# Matching an antibody to the surface of a MarR regulator

The target, a MarR family transcriptional regulator from Streptomycetaceae, poses a mixed chemical problem. Its largely helical site sets glycines and alanines, which leave the backbone exposed, beside hydrophobic side chains and charges of both signs. An antibody Fv must cover the nonpolar surface while finding partners for the polar groups it buries. All structures and changes in binding described here are computed, not measured.

Target sequence: MSSVTETALTARWVAVTRACAQINQAAERVLSERHGLCASAFEIMDVMARADGWIRAGELSSRASRSQPQVSRLLAQMVGAGYAERKPCSSDRRGFDVRLTPSGRELFSRSVDTMEAVLQEVAESSPEVRDVMGLTVTRE

Starting Fv: VH: QVQLQQPGAELVKPGASVKVSCKASGYTFTDNHLYWVKQRPGQGLEWIGRIYPSNDDTNYNQKFKGKATLTVDKSSSTAYMQLSSLTSEDSAVYYCAIPKPPLPGAFDYWGQGTSVTVSS VL: DIVMTQSQKFMSTSVGDRVSVTCKASQNILDLLAWYQQKPGQSPKALIYSATNRDSGVPDRFTGSGSGTDFTLTISNVQSEDLAEYFCQQFYQPPWTFGAGTKLELK

Predicted structure:
Amino acid sequence: MSSVTETALTARWVAVTRACAQINQAAERVLSERHGLCASAFEIMDVMARADGWIRAGELSSRASRSQPQVSRLLAQMVGAGYAERKPCSSDRRGFDVRLTPSGRELFSRSVDTMEAVLQEVAESSPEVRDVMGLTVTRE
Amino acid sequence: QVQLQQPGAELVKPGASVKVSCKASGYTFTDNHLYWVKQRPGQGLEWIGRIYPSNDDTNYNQKFKGKATLTVDKSSSTAYMQLSSLTSEDSAVYYCAIPKPPLPGAFDYWGQGTSVTVSS
Amino acid sequence: DIVMTQSQKFMSTSVGDRVSVTCKASQNILDLLAWYQQKPGQSPKALIYSATNRDSGVPDRFTGSGSGTDFTLTISNVQSEDLAEYFCQQFYQPPWTFGAGTKLELK
């Protein structure tokens, strides 16, 4: 394996950072405008949707890479809004199991559709995003 | 703007049923929960239930299970609450309400209220 | 069920005064508390969400404070149109419960 110069790796790192910033900026704007969701709320919903049932609230925090207080507040907001529900954990007197409600799953599904559209739009307008993500954009 | 239109009054006899309407406009009806709230003098405000119009997901306050039934008509953007087996305890003002679409912290929009009077 | 307690049913005030309406939750509800104003013959109007944030169009003389179990709605420079009933409501978990209300009256 040939030695890669610091300039080559640094340039790649900068490209990845810029691509992520472009995606995150677009995602935050559109999720907020169309669904009233911040990226953190979307991430928490994504973790719950992938859990295939109930998940421990503590595990949700660790899988979303967010602080326990931040996750706890967002989860309470989703419960209050009717997009998530919680039940006491039988094996831990202070723990809760959580999951998306049917309406929460529908909101998440629409949010995923929005994210797919945003990613496609950003990839169409940014060669840097296409390159970093390994995407080919078909145009007519 | 968001509007929730309700009929002003309903006079009904004990033992009957009544269906209160809430016609929504100014937002995407299928993308937000719609809530029903009861208000009696001296009893304050009580949440009855909520419905998500897109898939009819409903949740009731246990106190109102068997009393209230929530439905929607998506084509007319109208929510309905049916109250069954009416008694004088059901005489109240009934509101529909919705929160703002961000993860909400309040019921931001309220209907004008429907005064239901149960009289023998 | 989370019980929301407003210990004062009535409060007397004068135009120009500063008044505080209190609300206590029976358990920690974080900051997920709303305040409503209701005038006779009208539906409730949301004033404060998430304990401290004013809803659209609410004058800045209304401020919310508190978290956990103890919450306060403060009205500075009371105006005659502020004479109404004020309710707190938790938005933490169902069933969504309300305080019994505090009527603000003119001295």

Binder residues carry H: for the heavy chain or L: for the light, and target residues have no prefix. Numbering is sequential along each chain and follows no antibody convention. Each variant is compared with the baseline, the best design up to that point.

## The CDR-H3 tip and the light-chain edge

H:L103Y/L:S50R enlarges H:Leu103, which rests against Leu37, Gln77 and Met78, and L:Ser50, which grazes Arg73. Under these replacements, predicted affinity falls sharply. No reliable complex emerges, so explanations are tentative: tyrosine may crowd the leucine's niche, or the new arginine may repel Arg73.

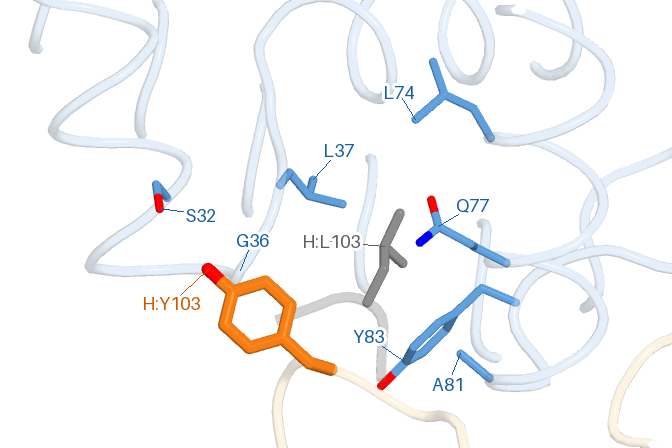
H:L103Y near Leu37, Gln77 and Ala81, with the old side chain gray, the new one orange and target residues blue. Throughout, dashed lines are the polar contacts of just the one model drawn; the text follows the consensus of the predictions, so the two can differ.

L:L30F/L:D31G alters CDR-L1, where L:Leu30 skims Ser72, Arg73 and Ala76, and L:Asp31 forms a salt bridge with Arg73. This variant is predicted to bind far more loosely than the baseline. Its placement is uncertain, but glycine cannot pair with arginine, and the added ring may be hard to accommodate.

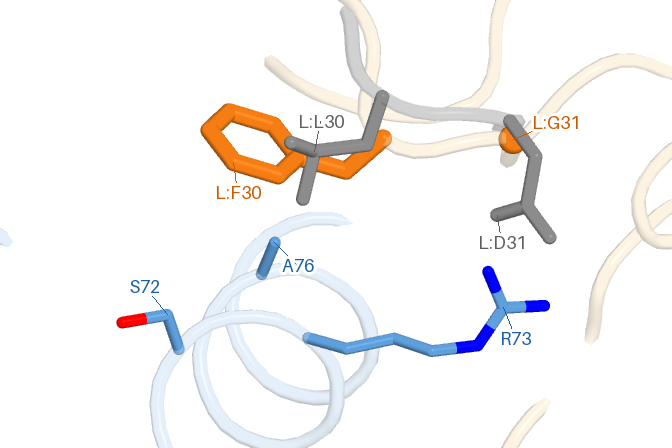
L:L30F/L:D31G beside Ser72, Arg73 and Ala76.

## The Pro102–Arg110 helix and the surface at Gly80

Consider H:S54A/L:F91L, which replaces a serine hydrogen-bonded to Glu106 and a phenylalanine lying on Gly80. Predicted binding is essentially unchanged. Both new residues make only glancing contact, and H:Asn55 also loses its bond to Glu106, suggesting that these interactions are individually modest.

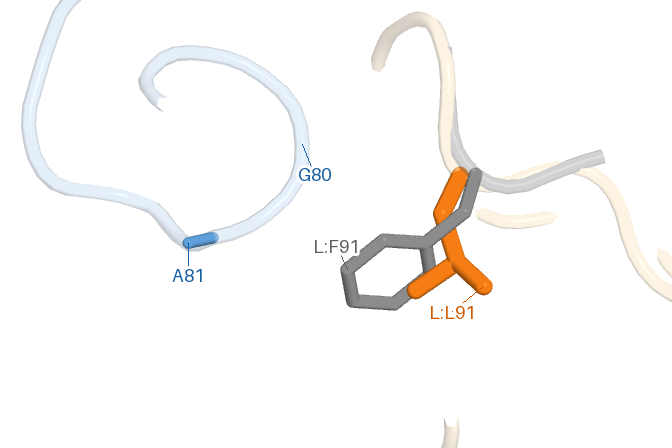
L:F91L near Gly80 and Ala81.

H:S54R/L:P94F changes the same serine and a proline that brushes Val79. This form is expected to grip about as tightly as the baseline. H:Arg54 gains a salt bridge with Glu106 but approaches Arg110, so attraction and repulsion may cancel. L:Phe94 only skims Gly80.

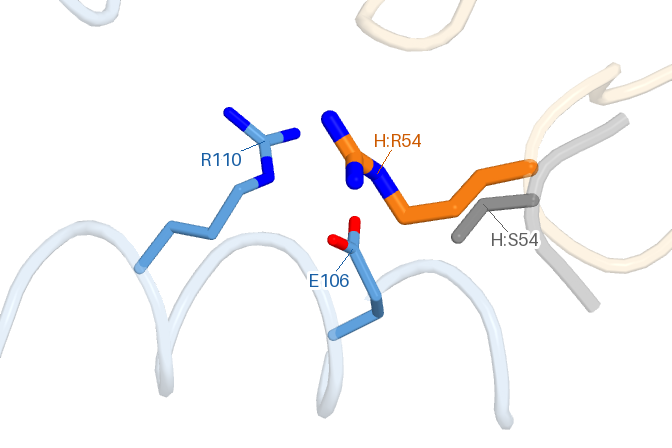
H:S54R with Glu106 and Arg110.

In H:D57N/L:S50T, the aspartate being replaced lies against Pro102 and hydrogen-bonds to the Ser103 backbone, while the serine lightly contacts Arg73. Computed affinity goes down. H:Asn57 keeps the packing but loses the bond, and H:Asn55 releases the Pro102 backbone; L:Thr50 remains peripheral. Backbone NH groups at the start of a helix welcome a carboxylate, so a neutral amide is plausibly a poorer partner.

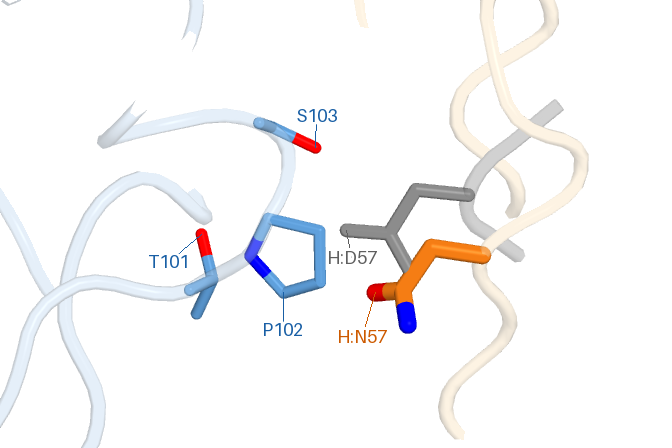
H:D57N beside Thr101, Pro102 and Ser103.

H:D31R/H:P104F reverses a charge paired with Arg110 and replaces a proline resting on Ala81. The prediction is on par with the baseline. H:Arg31 lies against Arg110 despite their like charges, H:Phe104 finds no lasting contact, and H:Tyr52 takes over from H:Asn55 in bonding to Glu106. The contacts do not readily explain this tolerance, though they suggest the salt bridge is dispensable.

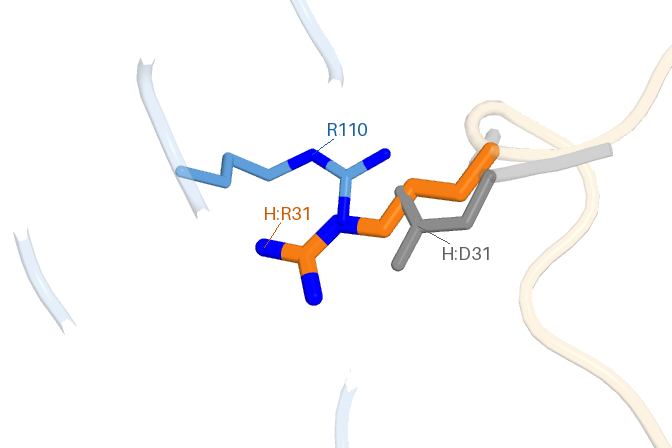
H:D31R next to Arg110.

## Around Gly36, Tyr83 and Ser103

H:P101N/H:P102L removes adjacent CDR-H3 prolines, the first without a steady contact and the second lying on Gly36. Modelled binding hardly changes. H:Asn101 grazes Gly36 and H:Leu102 reaches His35, Tyr83 and Leu107, but H:His33 loses its bond to Ser103. That loss, or greater loop flexibility, may offset the new packing.

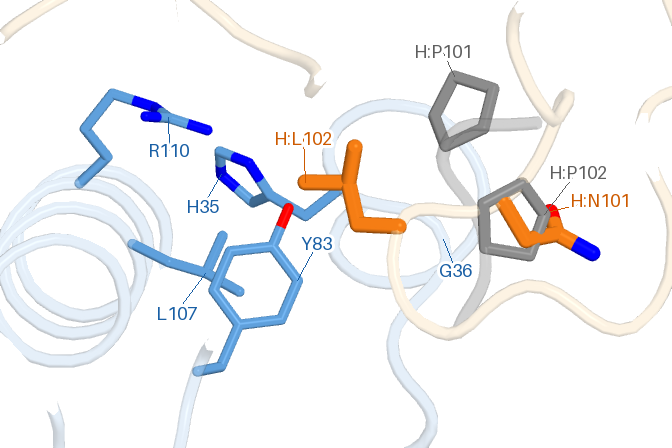
H:P101N/H:P102L among His35, Gly36, Tyr83 and Leu107.

H:Y52Q/H:L103Q replaces the leucine on Leu37, Gln77 and Met78, along with a tyrosine that spans Tyr83, Ser103 and Glu106 and hydrogen-bonds to Arg110. This form is predicted to hold the target less tightly. H:Gln52 retains only Ser103, H:Gln103 merely brushes Gly36, and the H:Asp31 salt bridge disappears. Flexible amides apparently cover these surfaces less well than a ring and a branched hydrocarbon.

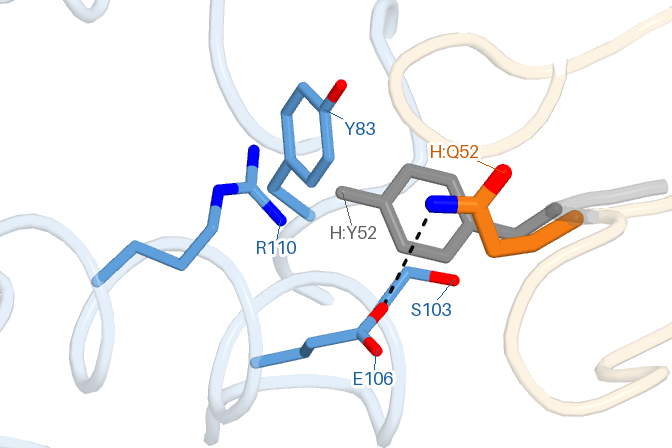
H:Y52Q with Tyr83, Ser103, Glu106 and Arg110.

H:H33K/H:D57S changes the aspartate at Pro102 and Ser103, and a histidine that covers Gly82 and Tyr83 while hydrogen-bonding to Ser103 and the Ala81 backbone. Predicted affinity drops steeply. With no dependable structure to inspect, possible causes include burying a lysine where a flat ring lay and losing the carboxylate at H:57.

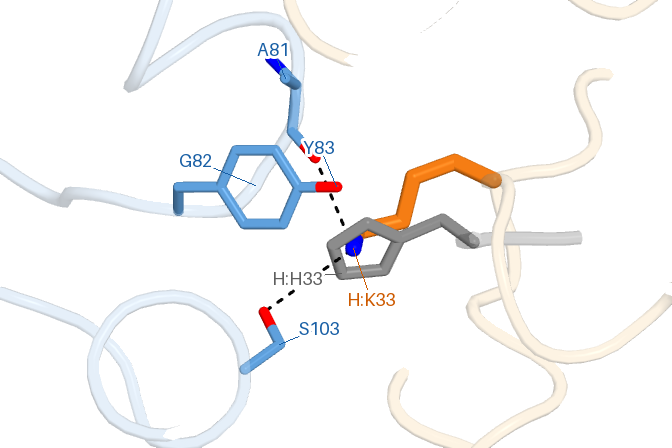
H:H33K near Ala81, Gly82, Tyr83 and Ser103.

H:D31E/H:D57E lengthens the acids facing Arg110 and Ser103 by one methylene each. The variant is predicted to bind more tightly, and it becomes the baseline. H:Glu31 preserves the salt bridge, while H:Glu57 keeps the aspartate's contacts and adds a hydrogen bond to the Ser103 side chain. H:Arg50 also gains a bond to the Gly80 backbone. Extra reach at H:57 is a plausible cause, although the two replacements are not separated.

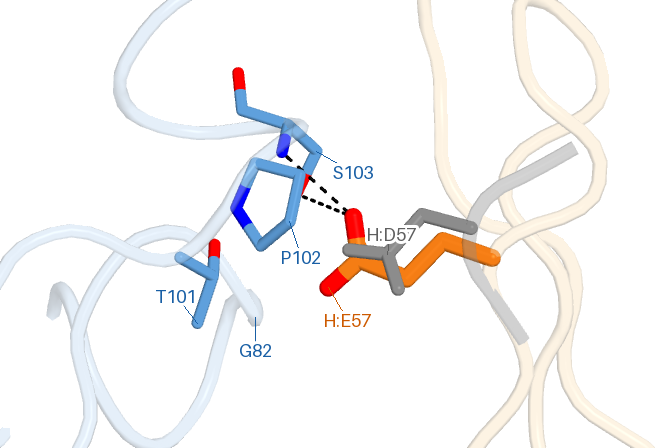
H:D57E beside Thr101, Pro102 and Ser103.

## The Ala76–Gln77 face and the neighbouring loop

Next, H:N55W/L:L32H replaces an asparagine bonded to Glu106 and a leucine seated on Ala76 and Gln77. It is predicted to hurt binding severely. The complex cannot be modelled with confidence; tryptophan may be too bulky, or histidine too polar for the leucine's seat.

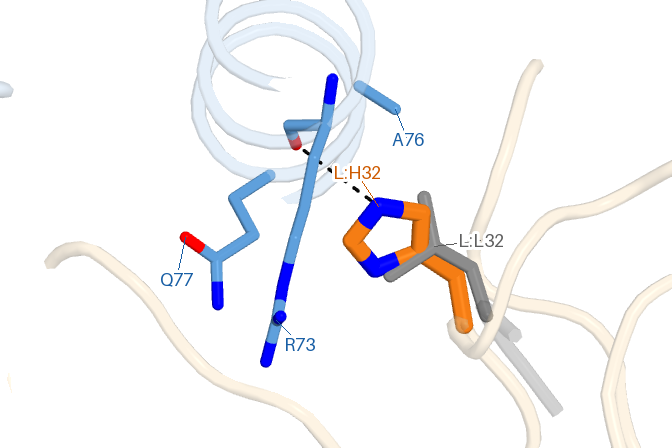
L:L32H with Arg73, Ala76 and Gln77.

H:P101Q/H:F107L changes a proline that now grazes Gly36 and a phenylalanine with no persistent target contact. This form is expected to grip more tightly and is carried forward. H:Gln101 packs against Gly36 and hydrogen-bonds to its backbone, while H:Pro102 gains His35 and Tyr83. Some other backbone bonds are lost. Glutamine may reach where the earlier, shorter asparagine could not, though H:Leu107, still away from the target, could help by reshaping the loop.

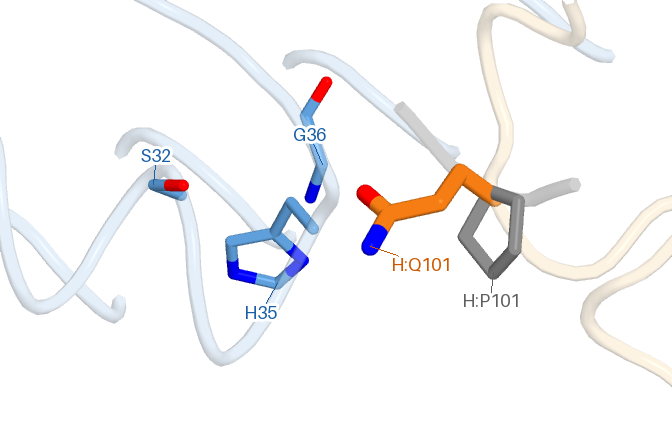
H:P101Q near Ser32, His35 and Gly36.

H:L103P/L:Y92T shortens the leucine, now on Leu37 and Met78, and a tyrosine resting on Ala76. Under this pair, computed affinity declines. H:Pro103 contacts Gln77 and Met78 but misses Leu37, and L:Thr92 only skims the surface. Reduced nonpolar coverage probably outweighs a new bond from the H:Pro104 backbone to Gln77.

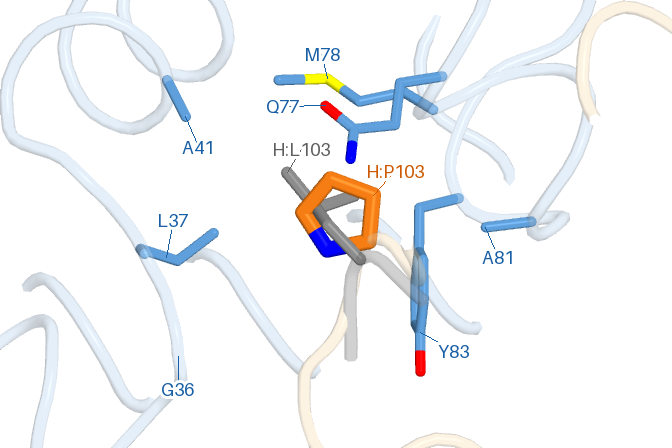
H:L103P among Leu37, Gln77, Met78 and Ala81.

## From Gly80 across to Glu106 and Arg110

H:E31D/H:E57D restores the shorter acids in place of the glutamates engaging Arg110 and Pro102–Ser103. Predicted binding is looser than in the baseline. H:Asp31 keeps its salt bridge and even adds a backbone hydrogen bond, whereas H:Asp57 loses its bonds to Ser103 and H:Asn55 releases Glu106. This again points to reach at H:57 as the likelier factor.

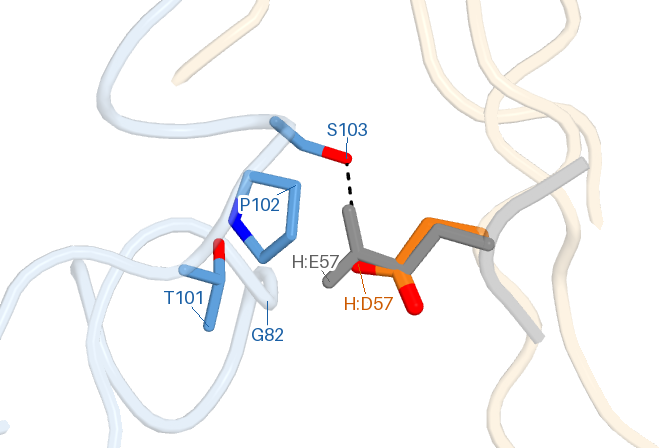
H:E57D with Thr101, Pro102 and Ser103.

Consider next H:R50L/L:Y92I, which replaces an arginine bonded to the Gly80 backbone and the tyrosine on Ala76. Predicted binding suffers greatly. H:Leu50 makes no sustained contact, L:Ile92 only brushes Ala76, and H:Asn55 again lets go of Glu106. Leucine cannot donate a side-chain hydrogen bond to an exposed carbonyl, and isoleucine, like threonine, seems a poor substitute for the ring.

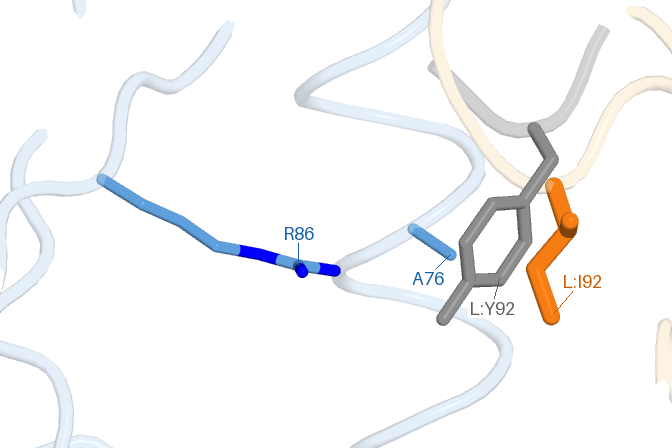
L:Y92I near Ala76 and Arg86.

H:H33W/L:F91S changes the histidine, which covers Gly82 and bonds to Tyr83 and the Ala81 backbone, and a phenylalanine now only skimming Ala76 and Gly80. This form is predicted to bind more tightly and becomes the baseline. H:Trp33 gives up the Tyr83 bond but keeps the one to Ala81, and spreads over Gly82, Tyr83 and Ser103. L:Ser91 stays marginal, and CDR-H3 loses some packing. Indole plausibly suits this patch by combining an NH donor with a broad face, though the serine may contribute.

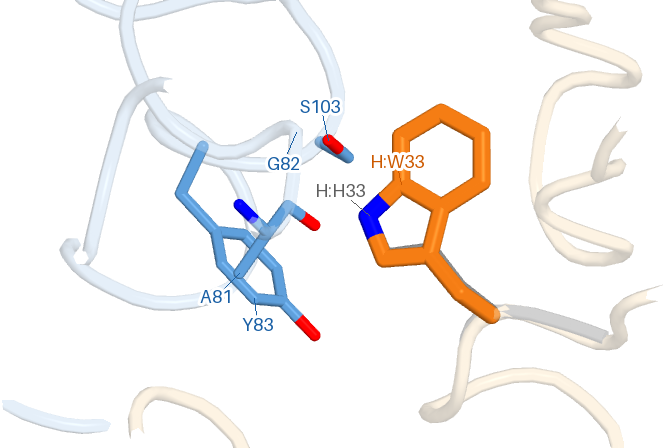
H:H33W with Ala81, Gly82, Tyr83 and Ser103.

H:N55E/L:L30I replaces the asparagine bonded to Glu106 and a leucine now lying against Arg73. Predicted affinity holds steady. H:Glu55 packs against Pro102 and Glu106, H:Tyr52 replaces H:Ser54 as a hydrogen-bond partner of Glu106, and L:Ile30 preserves the Arg73 contact. New packing may balance the cost of bringing acids together.

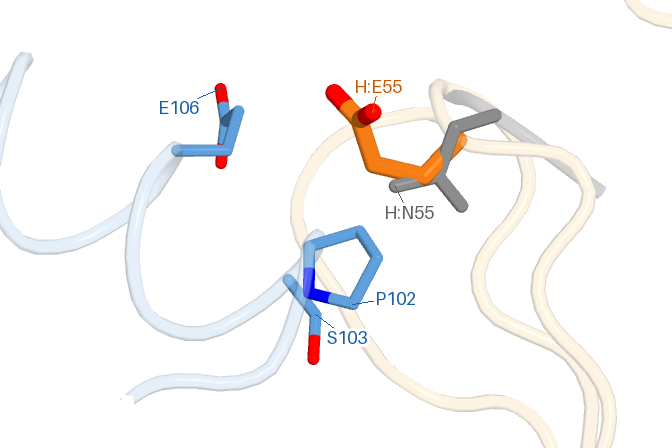
H:N55E beside Pro102, Ser103 and Glu106.

## What the target wants from a binder

The best design carries H:D31E/H:H33W/H:D57E/H:P101Q/H:F107L/L:F91S. It is predicted to bind far better than the starting Fv, through a confidently modelled interface.

Final Fv: VH: QVQLQQPGAELVKPGASVKVSCKASGYTFTENWLYWVKQRPGQGLEWIGRIYPSNDETNYNQKFKGKATLTVDKSSSTAYMQLSSLTSEDSAVYYCAIPKQPLPGALDYWGQGTSVTVSS VL: DIVMTQSQKFMSTSVGDRVSVTCKASQNILDLLAWYQQKPGQSPKALIYSATNRDSGVPDRFTGSGSGTDFTLTISNVQSEDLAEYFCQQSYQPPWTFGAGTKLELK

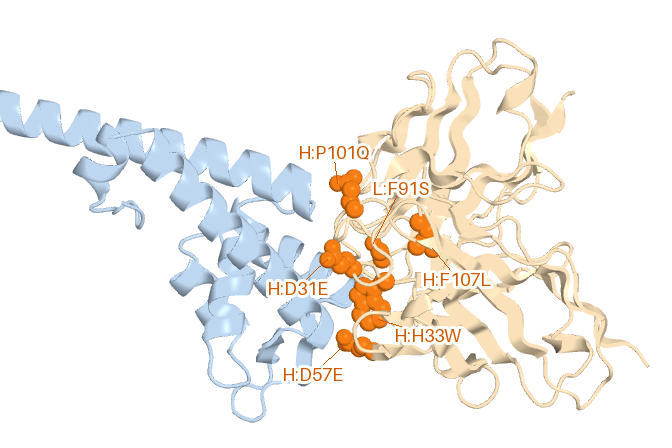
The final complex, with the target pale blue, the binder pale orange and side chains that differ from the start shown as orange spheres.

Because replacements came in pairs, individual preferences remain inferences. Along Gly80–Tyr83, the predictions favor broad side chains and hydrogen-bond donors for the exposed backbone, as supplied by H:Trp33, H:Arg50 and L:Trp96. At Ser103 they favor a carboxylate with the reach of H:Glu57, with H:Tyr52 packed alongside. Leu37, Gln77 and Met78 suit the branched hydrocarbon of H:Leu103, while the Ala76 face suits L:Leu32 and L:Tyr92. Near Gly36, H:Gln101 is favored in company with H:Leu107, although the contact there in the final model comes from H:Pro102.

The edges near Glu106 and Arg110 appear more forgiving: H:31 and H:54 accept quite different side chains, and an added salt bridge need not improve predicted binding. L:Asp31, paired with Arg73, is prudently retained, and L:91 can be small. The predictions argue against lysine at H:33, shorter or neutral residues at H:57, and bulky rings at H:55 or L:30. They also disfavor removing the donor at H:50 or the rings at H:52 and L:92, and exchanging the leucine at H:103 for a larger, shorter or more polar residue.